# Designing a nanobody against a DUF4873 domain

A binder that covers a charged surface must make up for the water it displaces, while also fitting any nonpolar groups nearby. The target here, a DUF4873 domain-containing protein from Actinomycetes, poses both problems: its strands display arginines among aromatic side chains, and an adjoining loop carries an aspartate, a proline and a tryptophan. All structures and effects on binding described here are a prediction model's presumably reasonable guesses, and none has been measured.

Target sequence: MIDIPTELVPAPDYSGPAVLDVPGAEVPVRVTLSGHLDPIDGRFHWYGRITADPGAELPDPGRGQVTLILPDGSAAAGRLQERDPWGNLRIVGVGAPPFAPEIR

Starting nanobody: QVQLVESGGGLVQAGGSLRLSCAASGSTSGIEYMGWYRQAPGKERELVAAINSYDGSTYYADSVKGRFTISRDNAKNTVYLQMNSLKPEDTAVYYCAADVWRPLKKYWGQGTQVTVSS

Here is the predicted structure of the unmutated complex.
């Protein structure tokens, strides 16, 4: 296994467990989240990768909003997007993220 | 910004082989994975193979497993698709793609034609 040096890969703003709240289910997941202030619309845009634990299933992306809830109870609305080639989901949101964004 | 340049397409007889290359340039450190897609006339673009930039994990569509191999040369920021035992149904325009994590964005190359004659 080839490791990429850590200093060459930007750290996420949050990496760890979360709950993905979708219609009809609360799904325990692991997430990697980040974001930035978009200069075009002046709003914070956040995004992440959602990974299932081994043997678990992620819900299919729907048309509606979902909620991502972190262990401290912080939550934000987002939308699920296409799966990556390995079956992980992506989530995007606009507005206050569920994590504390890194400034600078 | 990431720029992707494909090469290696062409005309080949069934049973033959081709090797596609995709060179990435620009802000490449944010690329999470690179992959090859293909699009035959009148069909949707489909994922063929992908390689994760961080851990080297690979993915192959069922239709190409055992025949195609994706690999990466980290020193050249280049991804290769070795296509063996080619079939006429592999005929398509093959596109390189790079998925960048920060900000979340997908970049595409211009495409390279692969034509497999029987």

Numbering is sequential along each chain and follows no antibody scheme. Mutations are always in the binder. Each design is compared with the parent sequence, the best one so far, beginning with the starting nanobody.

Design 1. Y33N+T58S alters a CDR1 tyrosine lying against the target's D84, P85 and W86, and a CDR2 threonine that makes a backbone hydrogen bond with W86. Predicted affinity is lower. The binder can no longer be placed reliably. Since serine keeps the same backbone, loss of the aromatic ring is the likelier cause, although neither mutation is tested alone.

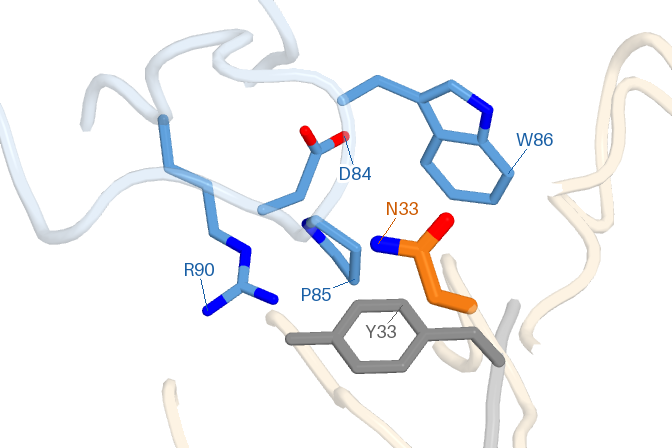
Y33N beside target D84, P85, W86 and R90, with the old side chain gray, the new one orange and target residues blue. These views use one predicted model apiece and draw its polar contacts as dashes; some don't hold up in repeat predictions, and the text doesn't count them.

Design 2. Y54G removes a CDR2 ring that only grazes the target's I4 and V9. The modelled interaction is essentially unchanged, and the parent sequence stays. Glycine makes no lasting contact, which suggests that the ring contributes little in this pose.

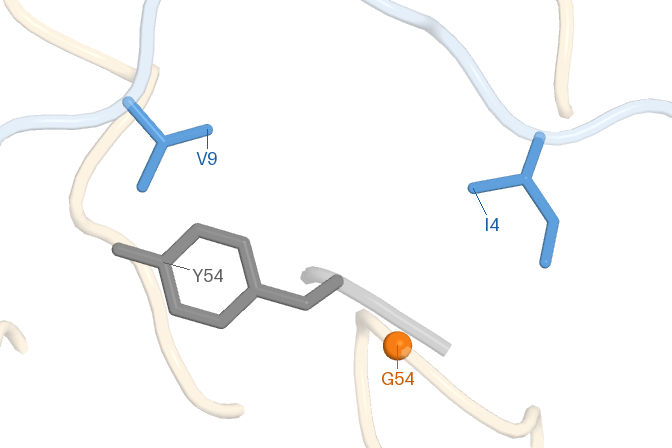
Y54G near target I4 and V9.

Design 3. Y33D+Y54I+S57Y replaces the tyrosine on the target's D84–W86 loop, the tyrosine near I4 and V9, and a serine touching W86. The modelled interaction gets weaker, and no dependable pose emerges. An aspartate at binder position 33 could be repelled by target D84, but the other mutations may share the blame.

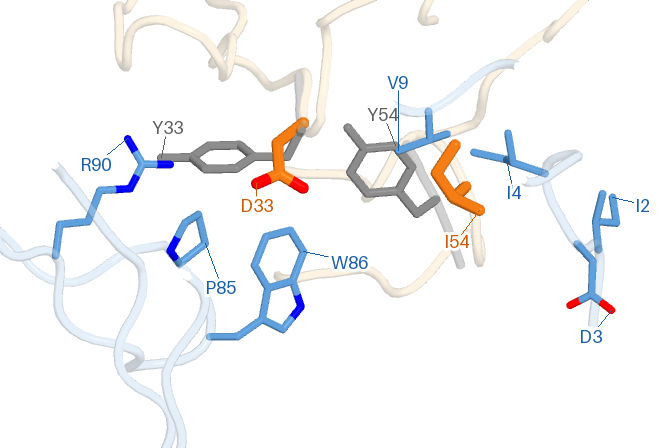
Y33D and Y54I, laid onto the earlier design's pose, near target I4, V9, P85, W86 and R90.

Design 4. D99E lengthens a CDR3 side chain that forms a salt bridge with the target's R90. Predicted affinity hardly moves, so the aspartate is retained. Glutamate preserves the bridge and also rests against the arginine. Either acid apparently reaches this flexible partner.

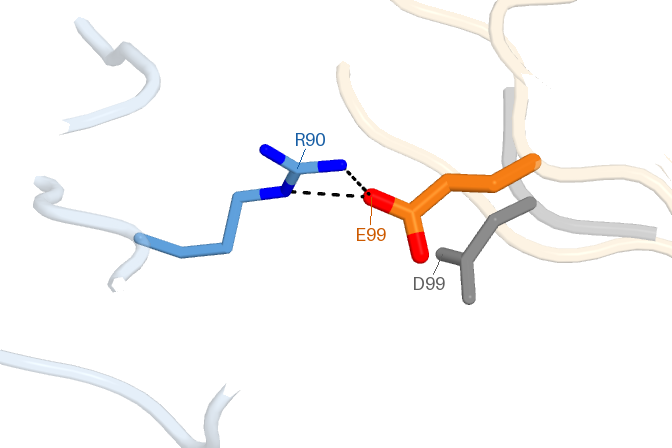
D99E beside target R90.

Design 5. S57T adds a methyl group to the serine touching the target's W86. The modelled interaction is about as strong as before, and the mutation is not adopted. Threonine keeps the contact, and binder W101 now meets target P12. There seems to be room for the methyl group but little reward for it.

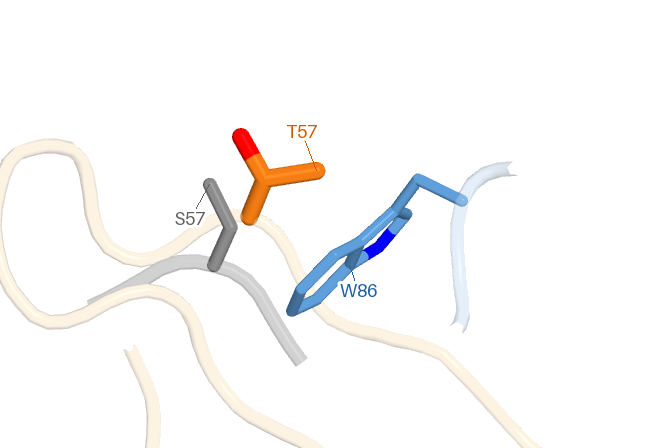
S57T beside target W86.

Design 6. Y33I+S57R+D99S changes the tyrosine on the target's D84–W86 loop, the serine at W86 and the aspartate paired with R90. Predicted affinity falls, and the binder's position becomes uncertain. Removing a ring and a salt bridge while adding positive charge near an arginine-bearing surface offers several possible causes, which cannot be separated.

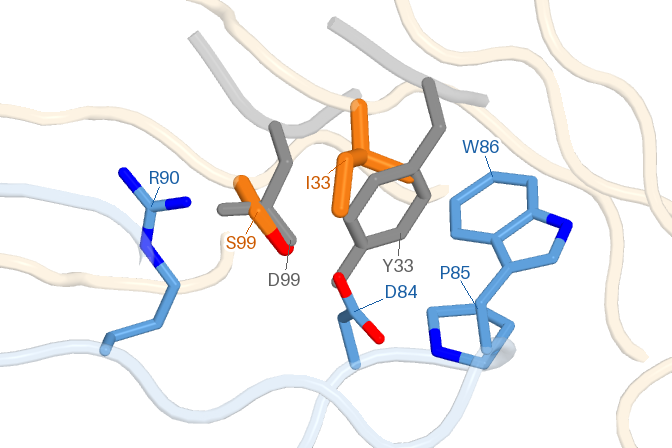
Y33I and D99S with target D84, P85, W86 and R90.

Design 7. E32D+L104V shortens two side chains. Binder E32 forms salt bridges with the target's R49 and R90 but lies near the like-charged D84, while binder L104 leans on R90. Predicted affinity is much higher, and this becomes the parent sequence. D32 keeps both bridges, nestles against the arginines and no longer sits close to D84. V104 touches V92 as well as R90, and binder W101 and P103 gain contacts with target L33 and Y47, respectively. Less repulsion and a closer fit could both contribute.

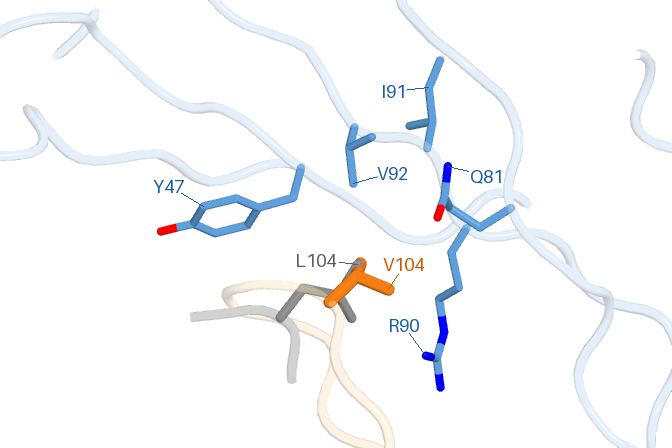
L104V among target Y47, Q81, R90, I91 and V92.

Design 8. N52Y enlarges a CDR2 residue that touches the target's W86. The modelled interaction weakens. Tyrosine hydrogen bonds to target R49, D84 and N88, but the pose shifts: binder D32 loses its packing against R49, and binder W101 leaves target T32 and L33. The new bonds apparently do not repay the cost of accommodating the ring.

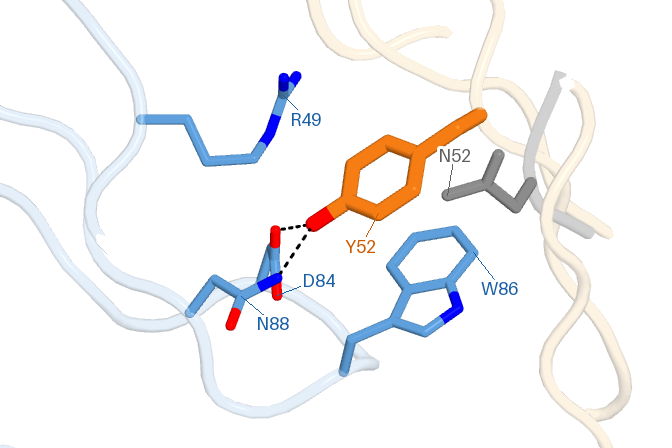
N52Y with target R49, D84, W86 and N88.

Design 9. W101L replaces a CDR3 tryptophan that spreads across the target's T32–S34, Y47–R49 and R90. Predicted affinity is lower. Leucine retains only R90, and the binder moves, loosening the packing of its D32 and V104 against the arginines. Hydrophobicity alone seems insufficient here. A broad, flat ring can lie over G48, which has no side chain, and still reach its neighbours.

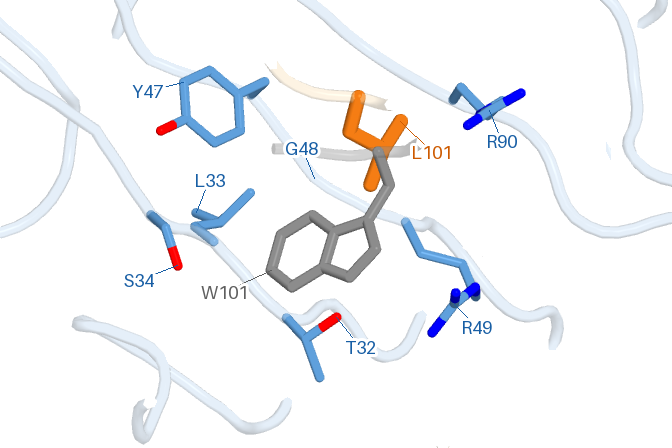
W101L with target T32, L33, S34, Y47, G48, R49 and R90.

Design 10. V100T exchanges a methyl for a hydroxyl on a CDR3 residue that just brushes the target's R90. The modelled interaction gets stronger, and the mutation joins the parent sequence. Threonine is equally marginal to the interface, and binder W101 loses contact with target Y47, so the contacts do not explain the gain.

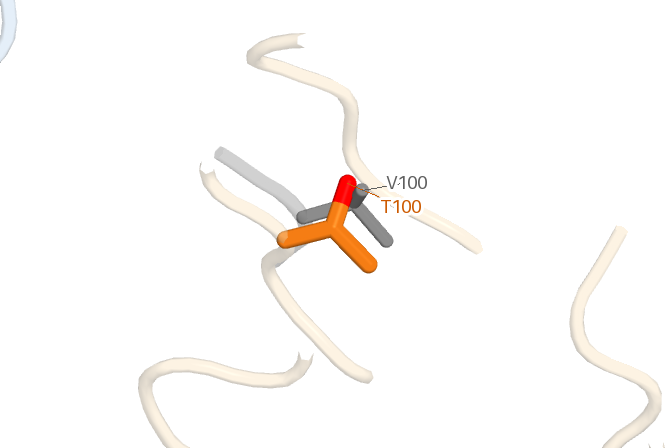
V100T, with no target residue close enough to be drawn.

Design 11. V104S puts a small polar group in place of the valine resting on the target's R90 and V92. Predicted affinity drops. Serine only skims these residues and nearby Y47, Q81 and I91, although binder W101 gains contact with R90. In this pose, it probably gives up nonpolar packing without finding a hydrogen bond in return.

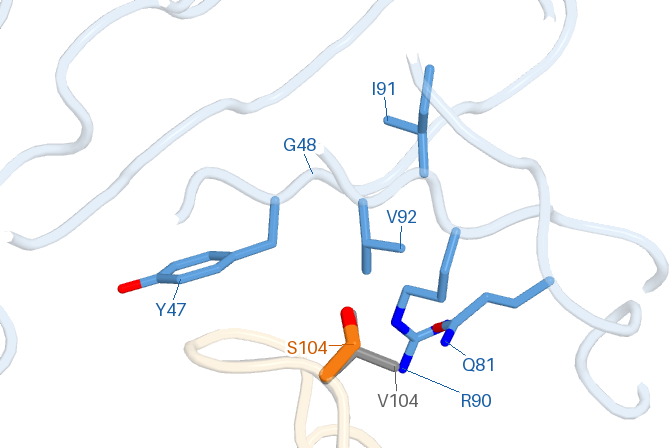
V104S among target Y47, G48, Q81, R90, I91 and V92.

Design 12. Y33W+N52I enlarges the ring on the target's D84–W86 loop and makes the asparagine at W86 nonpolar. The modelled interaction becomes much weaker. W33 keeps P85 and W86 but not D84, and I52 still touches W86. Elsewhere, binder D32 and W101 lose packing against target R49, and binder S57 leaves W86. The pair may disturb how this parent sequence sits around R49.

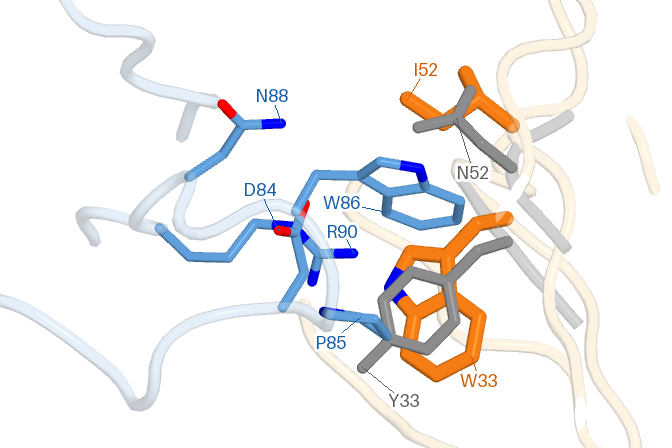
Y33W and N52I with target D84, P85, W86, N88 and R90.

Design 13. R102Y replaces a CDR3 arginine that hydrogen bonds to the target's S34 and the backbone of P10 and A11, while lying against P10 and Y47. Predicted affinity is far lower. Tyrosine settles among target H36, H45 and Y47, hydrogen bonding to H45. The pose shifts, costing binder D32 its packing against R49 and binder W101 its contacts with T32 and L33. With the rest of the binder unchanged, the new site apparently cannot make up for the old.

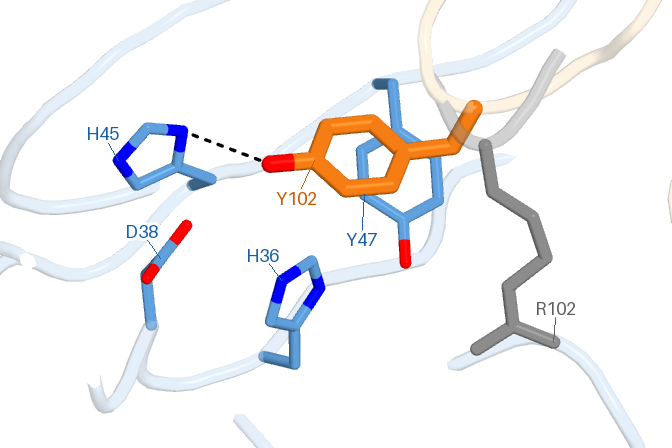
R102Y with target H36, D38, H45 and Y47, the old binder laid onto the new pose.

Design 14. Y54A+R102Y+V104S changes a tyrosine that now lies against the target's R49, the arginine bonded to P10, A11 and S34, and the valine on R90 and V92. Predicted affinity is higher, and all three mutations enter the parent sequence. In a shifted pose, Y102 again contacts target H36, H45 and Y47, and hydrogen bonds to D38 as well as H45. S104 hydrogen bonds to Q81 and R90, while A54 merely grazes V9. R102Y and V104S are each unfavorable alone, so their value depends on context. Removing the bulk of Y54 may let both reach their partners, but that contribution is not isolated.

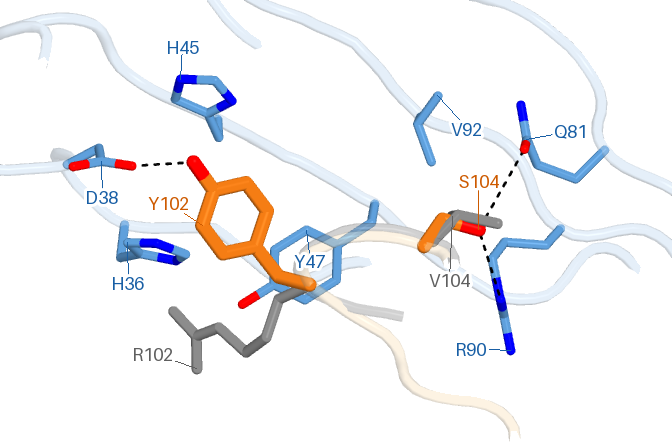
R102Y and V104S with target H36, D38, H45, Y47, Q81, R90 and V92, the old binder laid onto the new pose.

Design 15. Y33I+A54F+Y102N alters the tyrosine on the target's D84–W86 loop, the alanine near V9 and the tyrosine held by H36, D38, H45 and Y47. The modelled interaction weakens sharply, and no trustworthy placement remains. Two well-engaged rings disappear as bulk returns to position 54, and any of these changes could be responsible.

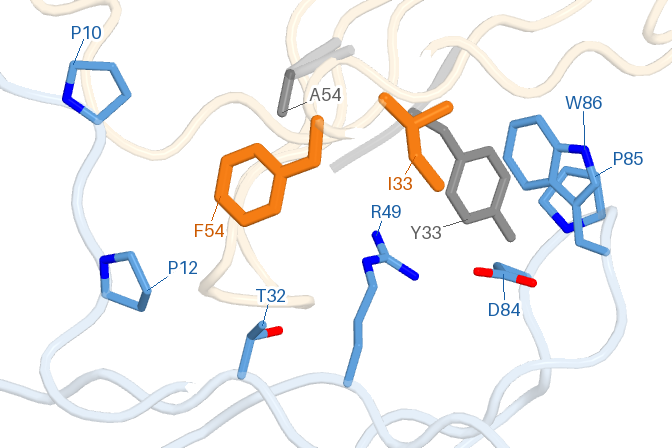
Y33I and A54F with target P10, P12, T32, R49, D84, P85 and W86.

Design 16. Y33W+N52I is applied to the current parent sequence, whose Y33 lies on the target's D84–W86 loop and whose N52 touches W86. Predicted affinity is about the same, and the pair is not kept. W33 preserves the tyrosine's contacts and I52 adds target R49, while binder A50 and S57 lose P85 and W86, respectively. The shifted pose seems to accommodate a pair that is costly in design 12.

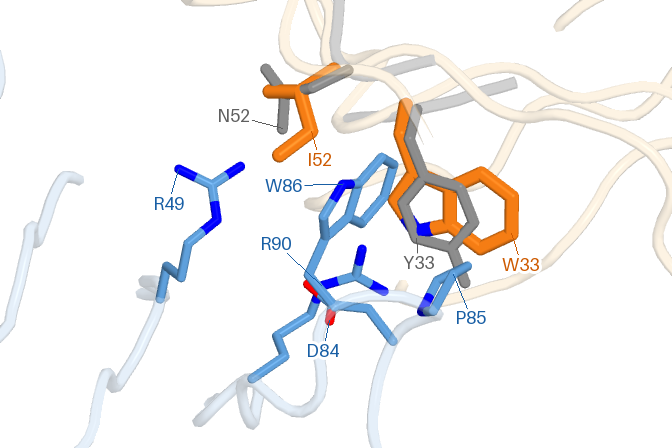
Y33W and N52I with target R49, D84, P85, W86 and R90.

Design 17. N52I alone replaces the asparagine beside the target's W86. The modelled interaction shows no clear change, and the parent sequence stands. Isoleucine touches both R49 and W86, and binder S104 moves against target Q81, but binder S57 loses W86. These gains and losses may roughly cancel.

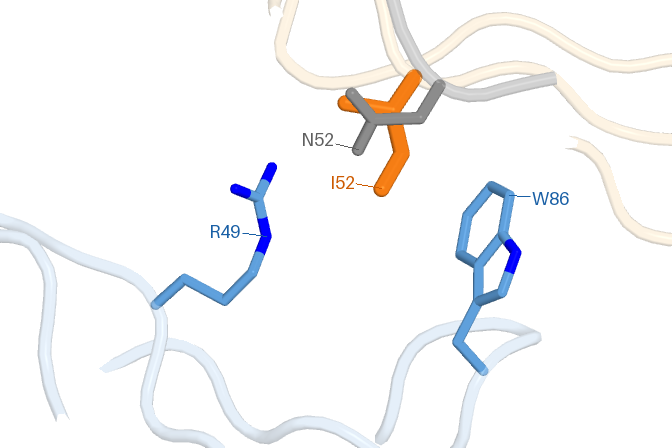
N52I with target R49 and W86.

Design 18. A50F enlarges a CDR2 alanine that contacts the target's P85 and W86. Predicted affinity is much lower, and the binder has no well-defined position. A methyl group already reaches the loop, so a phenyl ring probably leaves it too little room.

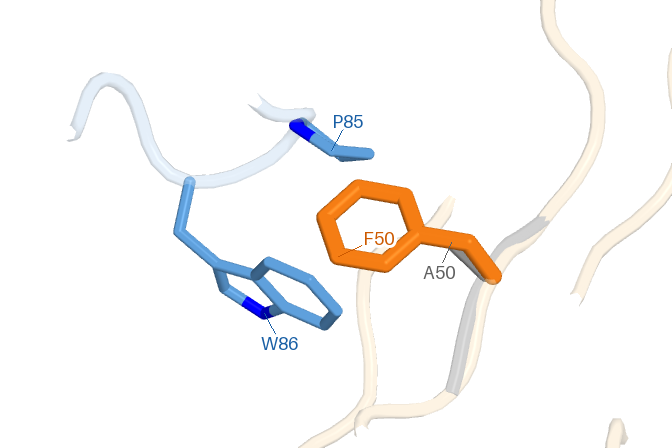
A50F, laid onto the earlier design's pose, beside target P85 and W86.

The best sequence overall is design 14, which differs from the start by E32D+Y54A+V100T+R102Y+L104S. Its predicted affinity is much higher than the starting nanobody's, and its interface is modelled with confidence.

Final nanobody: QVQLVESGGGLVQAGGSLRLSCAASGSTSGIDYMGWYRQAPGKERELVAAINSADGSTYYADSVKGRFTISRDNAKNTVYLQMNSLKPEDTAVYYCAADTWYPSKKYWGQGTQVTVSS

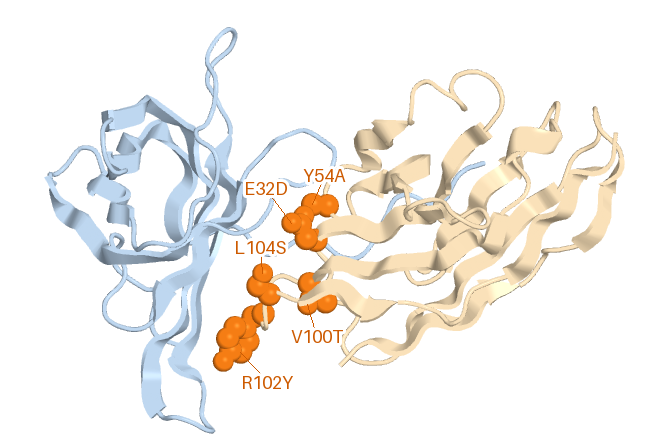
The final complex, with the target pale blue, the binder pale orange and the side chains that differ from the start as orange spheres.

The predictions favor a binder that answers the target's R49 and R90 with acids: aspartate at binder position 32, clear of target D84, and aspartate or glutamate at 99. They also favor a broad tryptophan at 101 over the target's Y47–R49, and threonine at 100, whose backbone hydrogen bonds to R90 in the final model.

Around the target's P85 and W86, the preferred arrangement is an aromatic residue at binder position 33 and small residues at 50 and 57, supported by L47, Y59 and the backbone of T58. Position 52 accepts asparagine or, in the final pose, isoleucine. Large rings at 50 or 52 are disfavored, as is every tested combination that removes the ring at 33.

Finally, binder Y102 engages the target's H36, D38, H45 and Y47, and binder S104 bonds to Q81 and R90, but the predictions favor them only in combination, alongside A54. Introducing either alone is best avoided, since the modelled value of a side chain here depends on the pose that the rest of the binder allows.